# Designing a nanobody against an N-acetyltransferase

The target is an N-acetyltransferase from an Alphaproteobacteria bacterium: MFTIRDASLSEIMKAHALVPEFGEGGDVDFAGRLSGTTSLSIIGLAGDAVAGYAVCYLKDNCTAYIWMVGTLPDYRRQGVYQQLFTHIHAWAVGQGATRLVLKTRNNKRHMLAWLVKNDFLFTEIEPQDDISQNRILTEKLI

The starting nanobody, numbered sequentially along its chain: QVQLQESGGGLVQPGGSLRLSCAASGTDISKFYGGWYRQAPGKERELVASIISYSPPKYAESVEGRFTISRDNVKNTLYLQMNSLKPEDTAMYYCRDLLRDSWGQGTQVTVSS

Predicted complex (target, then binder):
């Protein structure tokens, strides 16, 4: 059982730091990216433990962009991502958005499988030198 | 189970005001992803205003500056304050819980001289 709630940028940054895959990337400028946007920042908790987080913002009046989503390994495939997504979907509908967009890498096989299962359509591939790193652009009409 | 009950509709002259209420049970209004929708005769339901605990309220352009969505956590109630009403605002108004996709029964607002 997970609790989903609003999160501050500091809580998001702490949750982001707990996801091992993201520790291999560069610094993420959450404040800069979200400046001037209508956004959603949420955290998923198992009791007091961080299980996952998400950050989304409106790209325009019609398009809600799921910018960051992460789940901790111990909580994967236990429904925390689905609960985060339920909140994202409700937020986007409430903002008047008509589509959700998300971009992920080709090697994120669990995420890609989840996207297919949940009616996201793959709209474009941004090629990389390594095929496993190709960016897969996706959307879901809402 | 979520139950939503709208009230506060009625007949009002152009330029008048009404406050709609949506009493909620089975959900916590303080964490509510909620919206007011309206449906005029022969039209589809359209989003009028939404309130999401994490974001500023959102309004349809046709009502911005005239309508205000709010909530009372003590009474577990969502409100829509409607000012400067126009005949074009005539519709059945519905409350919606966006997380559970639950609707109230609606309350009629009629703006007529």
């Amino acid at each position: 059982m997970f609790t989903i709630r609003d999160a501050s940028l500091s809580e998001i940054m702490k949750a982001h730091a707990l996801v091992p895959e993201f520790g291999e990337g560069g610094d993420v400028d959450f404040a800069g990216r979200l400046s001037g946007t209508t956004s959603l920042s949420i955290i998923g908790l198992a009791g007091d433990a961080v299980a996952g987080y998400a950050v989304c913002y409106l790209k325009d009046n019609c398009t809600a962009y799921i910018w960051m989503v992460g789940t901790l390994p111990d909580y994967r495939r236990q429904g925390v991502y689905q609960q985060l997504f339920t909140h994202i979907h409700a937020w986007a509908v409430g903002q008047g958005a008509t589509r959700l967009v998300l971009k992920t890498r080709n090697n994120k096989r669990h995420m890609l499988a989840w996207l297919v299962k949940n009616d996201f359509l793959f709209t474009e591939i941004e090629p990389q030198d390594d095929i496993s790193q190709n960016r897969i652009l996706t959307e879901k009409l809402i | 189970q979520v139950q939503l009950q709208e009230s506060g509709g009625g007949l009002v002259q152009p330029g008048g005001s009404l406050r709609l209420s949506c009493a909620a049970s089975g959900t916590d209004i303080s964490k509510f992803y909620g919206g007011w929708y309206r449906q005029a005769p022969g039209k589809e339901r359209e989003l009028v205003a939404s309130i999401i605990s994490y974001s500023p309220p959102k309004y349809a352009e046709s009502v911005e500056g005239r309508f205000t969505i709010s909530r009372d956590n003590v009474k577990n109630t969502l409100y829509l304050q409607m000012n400067s009403l126009k005949p074009e605002d005539t519709a059945m108004y519905y409350c919606r819980d966006l997380l559970r996709d639950s609707w109230g029964q609606g309350t009629q607002v009629t703006v007529s001289s």

All structures and binding outcomes here are computed predictions, not laboratory measurements.

## 1. S55N

The first change, S55N in the binder's CDR2, is predicted to enhance binding. Serine hydrogen-bonds only to the target's W91. The longer asparagine keeps that bond and also reaches the target's Q95 and S39 backbone, probably because its amide can both donate and accept hydrogen bonds. This variant becomes the incumbent, the best design so far.

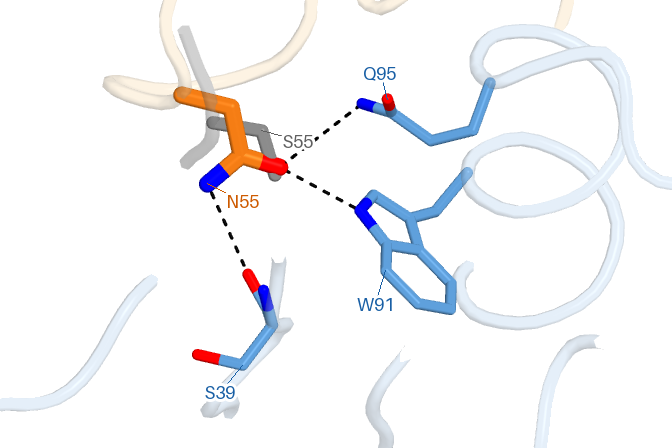
S55N beside target S39, W91 and Q95, with the old side chain gray, the new one orange and target residues blue. In every panel, a dashed line is a polar contact in that particular model; the description keeps to bonds found in a majority of the models.

## 2. N55S and L98I

The form carrying N55S and, in CDR3, L98I is expected to grip less tightly. It gives up the asparagine and reshapes a leucine that rests against the target's A90 and V93. No reliable bound arrangement emerges, so the two effects cannot be separated. Both changes are dropped.

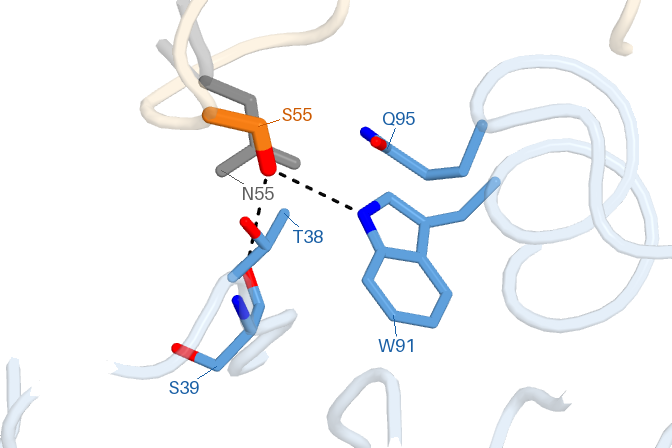
N55S with target T38, S39, W91 and Q95.

## 3. I52L

With I52L in CDR2, the binder is predicted to outperform the incumbent. Isoleucine lies against the target's W91 and G94, and leucine extends that contact to Q95. Branching farther from the backbone may suit this stretch of helix better. L52 is kept.

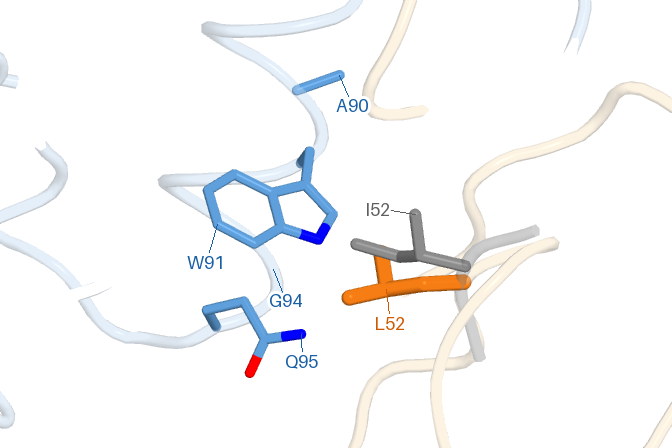
I52L with target A90, W91, G94 and Q95.

## 4. F32R

According to the prediction, F32R in CDR1 makes the binder about as good at holding the target as before. Neither side chain makes a lasting contact with the target, which fits the neutral result. The incumbent keeps F32.

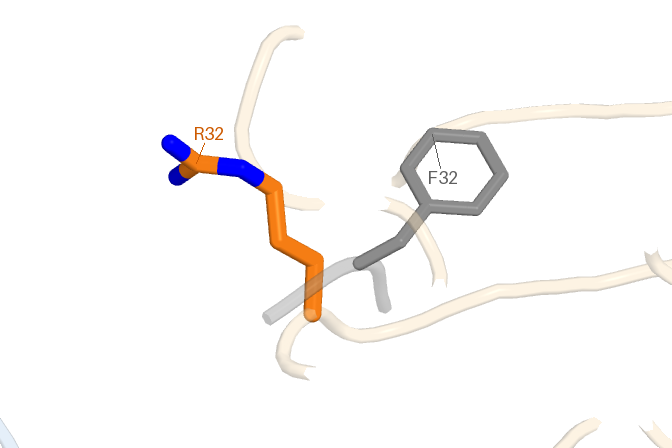
F32R, with no target residue close enough to draw.

## 5. L52G

L52G is predicted to make the binder less potent. Glycine has no side chain to cover the target's W91, G94 and Q95, and those contacts disappear. It may also loosen the loop. Leucine stays.

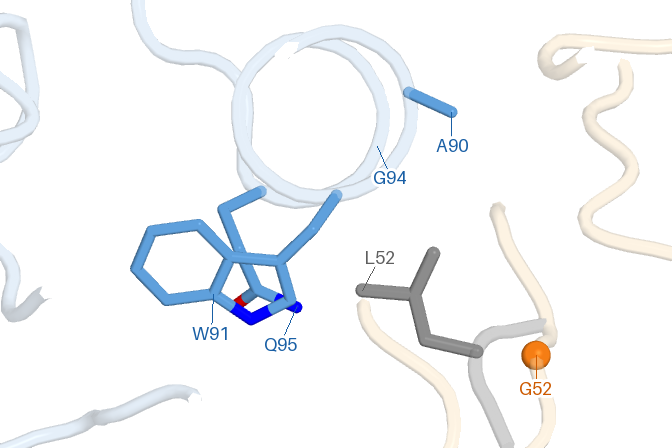
L52G with target A90, W91, G94 and Q95.

## 6. L99Q

L99Q, in CDR3, brings a large drop in computed affinity. Leucine sits against the target's T86, H87 and A90, while the glutamine variant cannot be placed on the target with confidence. A polar amide is probably a poor substitute for a greasy side chain here, and it is discarded.

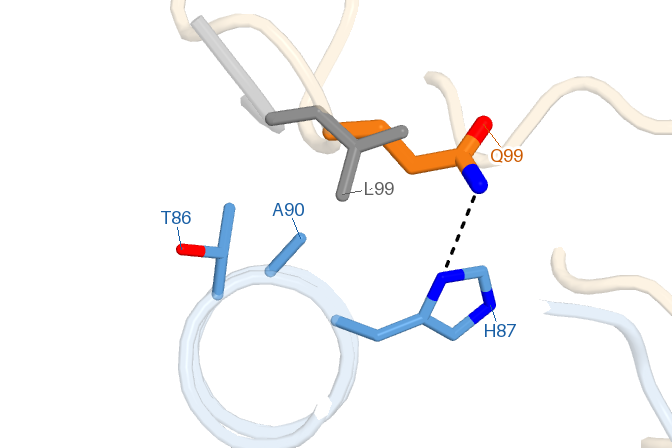
L99Q with target T86, H87 and A90.

## 7. L99M

Next comes L99M, which diminishes predicted binding. Methionine touches the same target residues, T86, H87 and A90, so the contacts alone do not explain the loss. Leucine's more compact, less flexible shape may matter alongside its hydrophobicity. L99 remains.

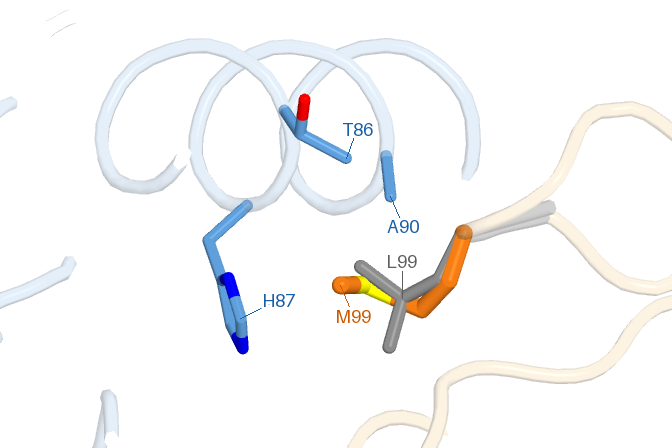
L99M with target T86, H87 and A90.

## 8. Y33F

The Y33F form, altered in CDR1, is expected to hold the target less tightly. Both rings lie against the target's A90 and W91. Phenylalanine lacks the hydroxyl that lets tyrosine bond to the target's H87 in the starting design, but that bond is not evident in the incumbent either, so the explanation is tentative. Tyrosine stays.

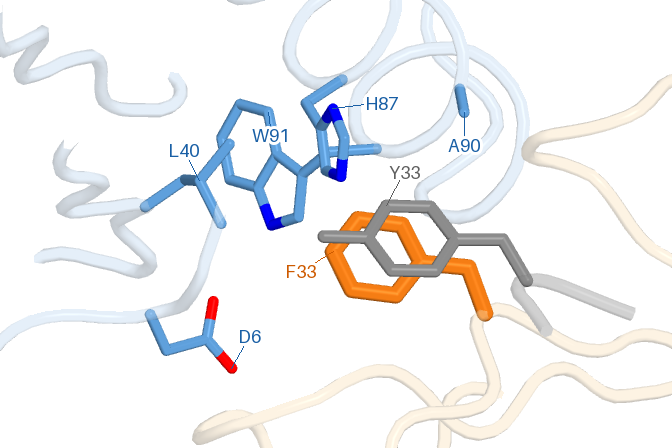
Y33F with target D6, L40, H87, A90 and W91.

## 9. Y54N and L98V

With Y54N in CDR2 and L98V in CDR3, the binder underperforms the incumbent in the prediction. N54 keeps tyrosine's contact with the target's D6 and adds hydrogen bonds to it, while V98 still meets the target's A90 and V93. The contacts do not account for the decline, and neither change can be singled out. Both are dropped.

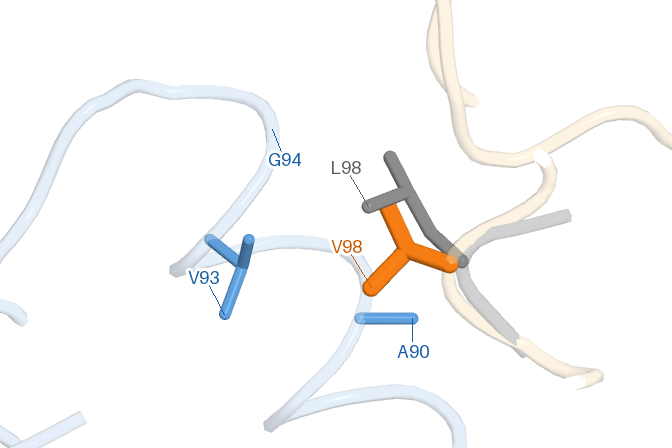
L98V with target A90, V93 and G94.

## 10. Y54T

According to the prediction, Y54T makes the binder better at holding the target. Tyrosine and threonine each touch only the target's D6, so no new contact explains the gain. The large ring appears unnecessary beside this strand. T54 joins the incumbent.

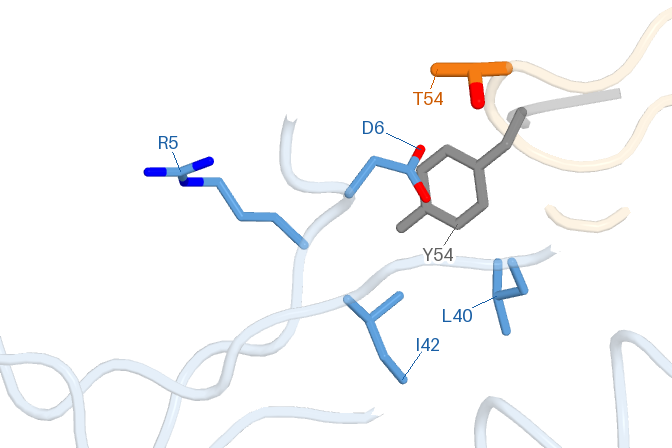
Y54T with target R5, D6, L40 and I42.

## 11. K31F and L98Y

Together, K31F in CDR1 and L98Y in CDR3 are predicted to make the binder more potent. Position 31 has no stable target contact before or after. Y98 covers the target's A90 and V93, as leucine does, and also reaches G94. Elsewhere, the binder's Y33 regains its hydrogen bond to H87, and L99 picks up contact with T86. The credit belongs to the pair, and both are carried forward.

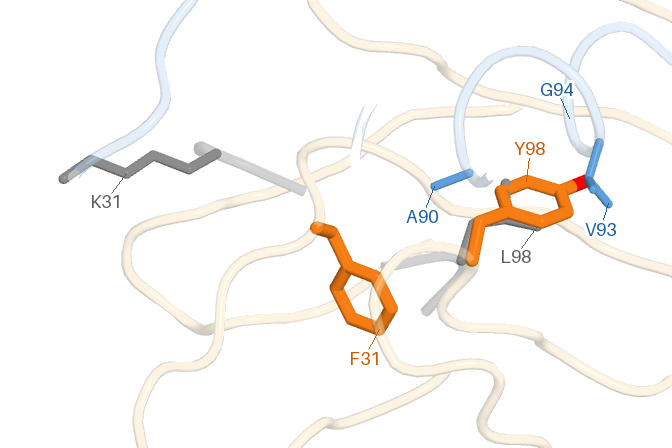
L98Y and K31F, with target A90, V93 and G94.

## 12. L52K

L52K sharply reduces computed affinity. Lysine forms a salt bridge with the target's D6 and touches L40 and W91, but abandons leucine's contacts with G94 and Q95. The binder's Y33 shifts from H87 to G94 and Q95, and its S50 no longer rests against G94. The new charge pair seems to come at the cost of the fit along the helix. Leucine is retained.

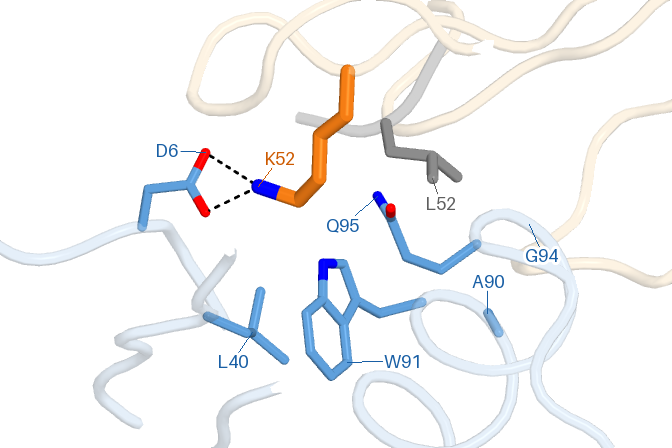
L52K with target D6, L40, A90, W91, G94 and Q95.

## 13. Y98I

Y98I leaves predicted binding essentially unaffected. Isoleucine keeps the target's A90 and V93 covered and loses only G94. This suggests that neither the aromatic ring nor its extra reach is essential in this background. With no clear gain, Y98 stays.

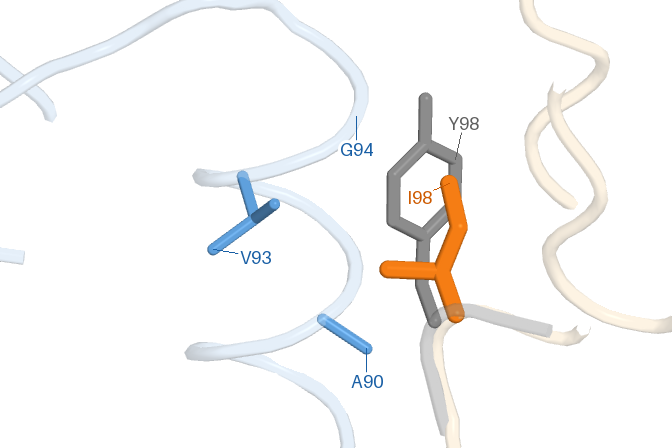
Y98I with target A90, V93 and G94.

## 14. N55I

The N55I form is expected to grip far less tightly. Isoleucine's side chain cannot reproduce the hydrogen bonds to the target's W91, Q95 and S39 backbone, and it merely grazes the first two. The binder's Y33 also loses its bond to H87. This site appears to need polar partners, and N55 is retained.

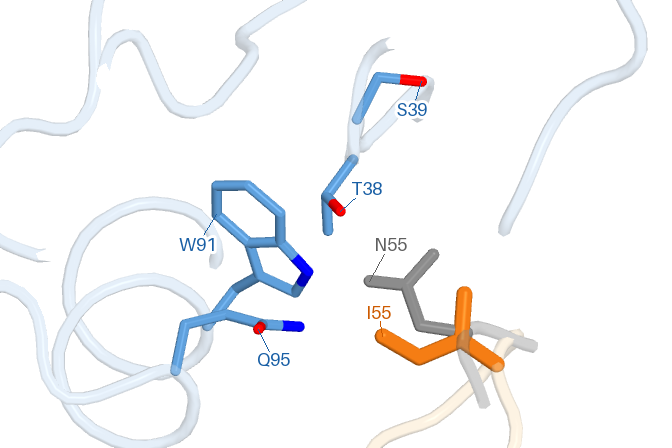
N55I with target T38, S39, W91 and Q95.

## 15. S53Y

With S53Y in CDR2, the binder is predicted to fall short of the incumbent. Serine hydrogen-bonds to the target's D6. Tyrosine bonds to the D6 backbone instead and leans on R5 and D6. The binder's T54 regains a lapsed contact with D6, but Y33 loses its bond to H87, hinting that the bulky ring nudges the binder out of position. Serine stays.

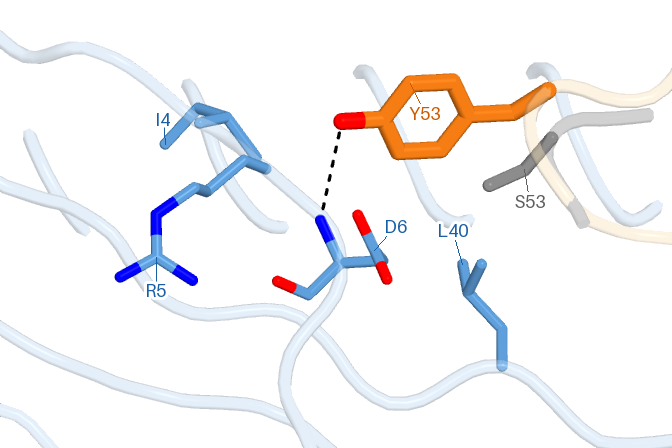
S53Y with target I4, R5, D6 and L40.

## 16. F32R

Tried again on the current incumbent, F32R makes the binder better at holding the target, according to the prediction. Phenylalanine still has no lasting target contact, but arginine now forms a salt bridge with the target's acidic D6. The binder has acquired Y54T, K31F and L98Y since variant 4, and these may make room for the arginine or help orient it. R32 is kept.

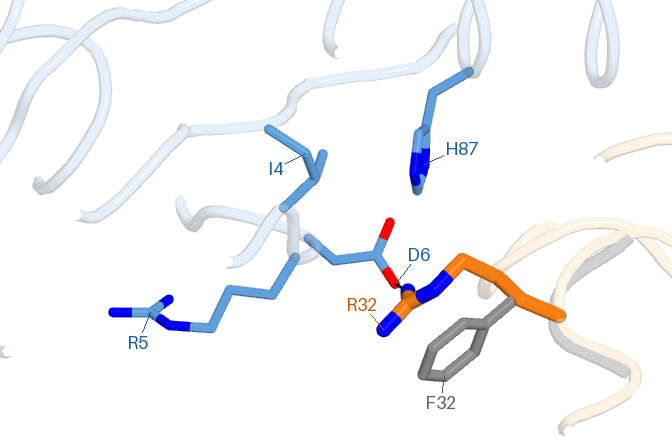
F32R with target I4, R5, D6 and H87.

## 17. Y33L and R96Y

Y33L combined with R96Y in CDR3 is predicted to make the binder much less potent. L33 still meets the target's A90 and W91 but loses H87 entirely. R96 only brushes the target's V93, and Y96 makes no stable contact. The binder also loses the S50 bond to the G94 backbone, the K58 contact with Q95 and the Y98 contact with V93. The disruption is broad and cannot be assigned to either change alone. Neither is kept.

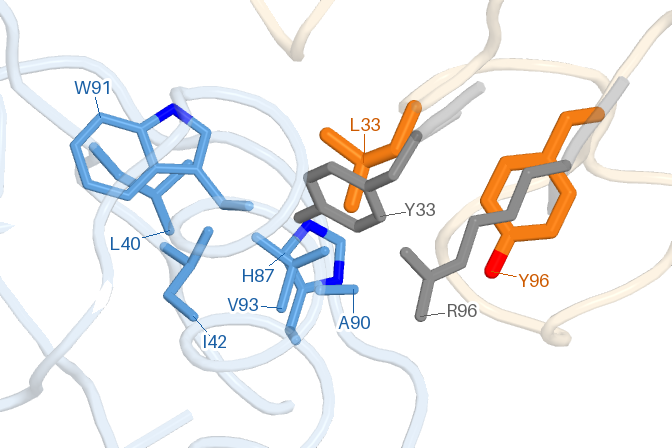
Y33L and R96Y with target L40, I42, H87, A90, W91 and V93.

## 18. Y33S

Y33S causes a large fall in computed affinity. Tyrosine hydrogen-bonds to the target's H87 and lies across H87, A90 and W91. Serine retains none of this, and the binder's L99 loses contact with A90 too. A hydroxyl seems of little use without the ring that carries it to the target. The incumbent stands.

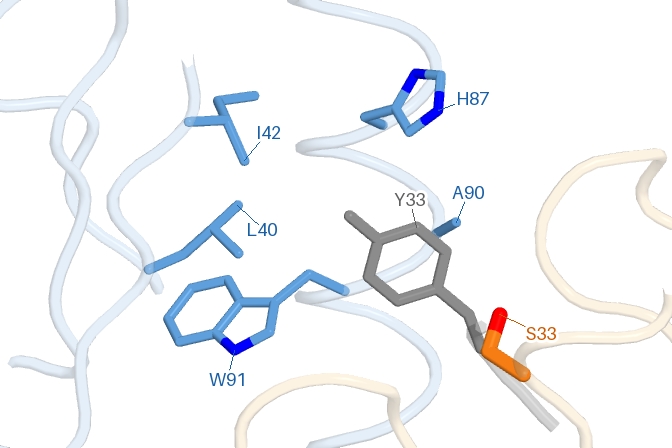
Y33S with target L40, I42, H87, A90 and W91.

## The best design

Variant 16 is the overall best, carrying K31F, F32R, I52L, Y54T, S55N and L98Y. It is predicted to bind far better than the starting design, and its interface is modelled with confidence.

Its sequence: QVQLQESGGGLVQPGGSLRLSCAASGTDISFRYGGWYRQAPGKERELVASILSTNPPKYAESVEGRFTISRDNVKNTLYLQMNSLKPEDTAMYYCRDYLRDSWGQGTQVTVSS

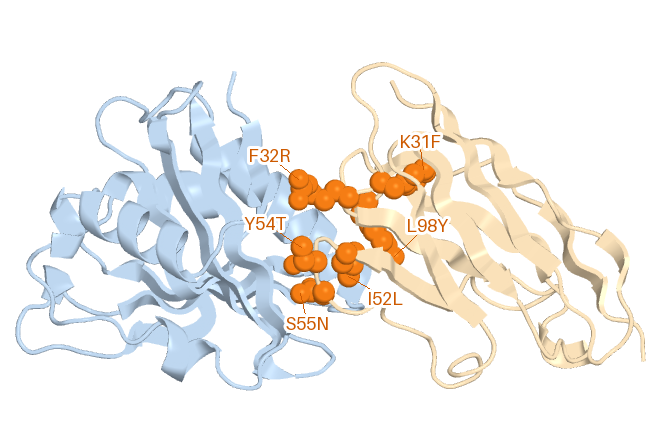
The final complex, with the target pale blue, the binder pale orange and side chains that differ from the start as orange spheres.

## What this target wants

The predictions favor a binder that covers the target's helical surface from T86 to Q95 with ring and hydrophobic side chains. Tyrosine at binder position 33 spans H87, A90 and W91 and bonds to H87. Leucine suits both position 99, against T86, H87 and A90, and position 52, against G94 and Q95. Position 98, over A90 and V93, accepts tyrosine or isoleucine in the later designs.

Polar contacts complete the interface. Asparagine at binder position 55 links the target's S39 backbone to W91 and Q95, while the binder's S50 and K58, never varied, bond to the G94 and Q95 backbones. The target's D6 pairs with serine at 53 and, given suitable surroundings, arginine at 32. Threonine is preferred over tyrosine at 54, though it has no lasting contact in the final complex.

The predictions disfavor trimming Y33, putting glutamine or methionine at 99, glycine or lysine at 52, isoleucine at 55, or a bulky ring at 53. They also caution against adding a salt bridge or extra contact that disturbs the fit along the helix.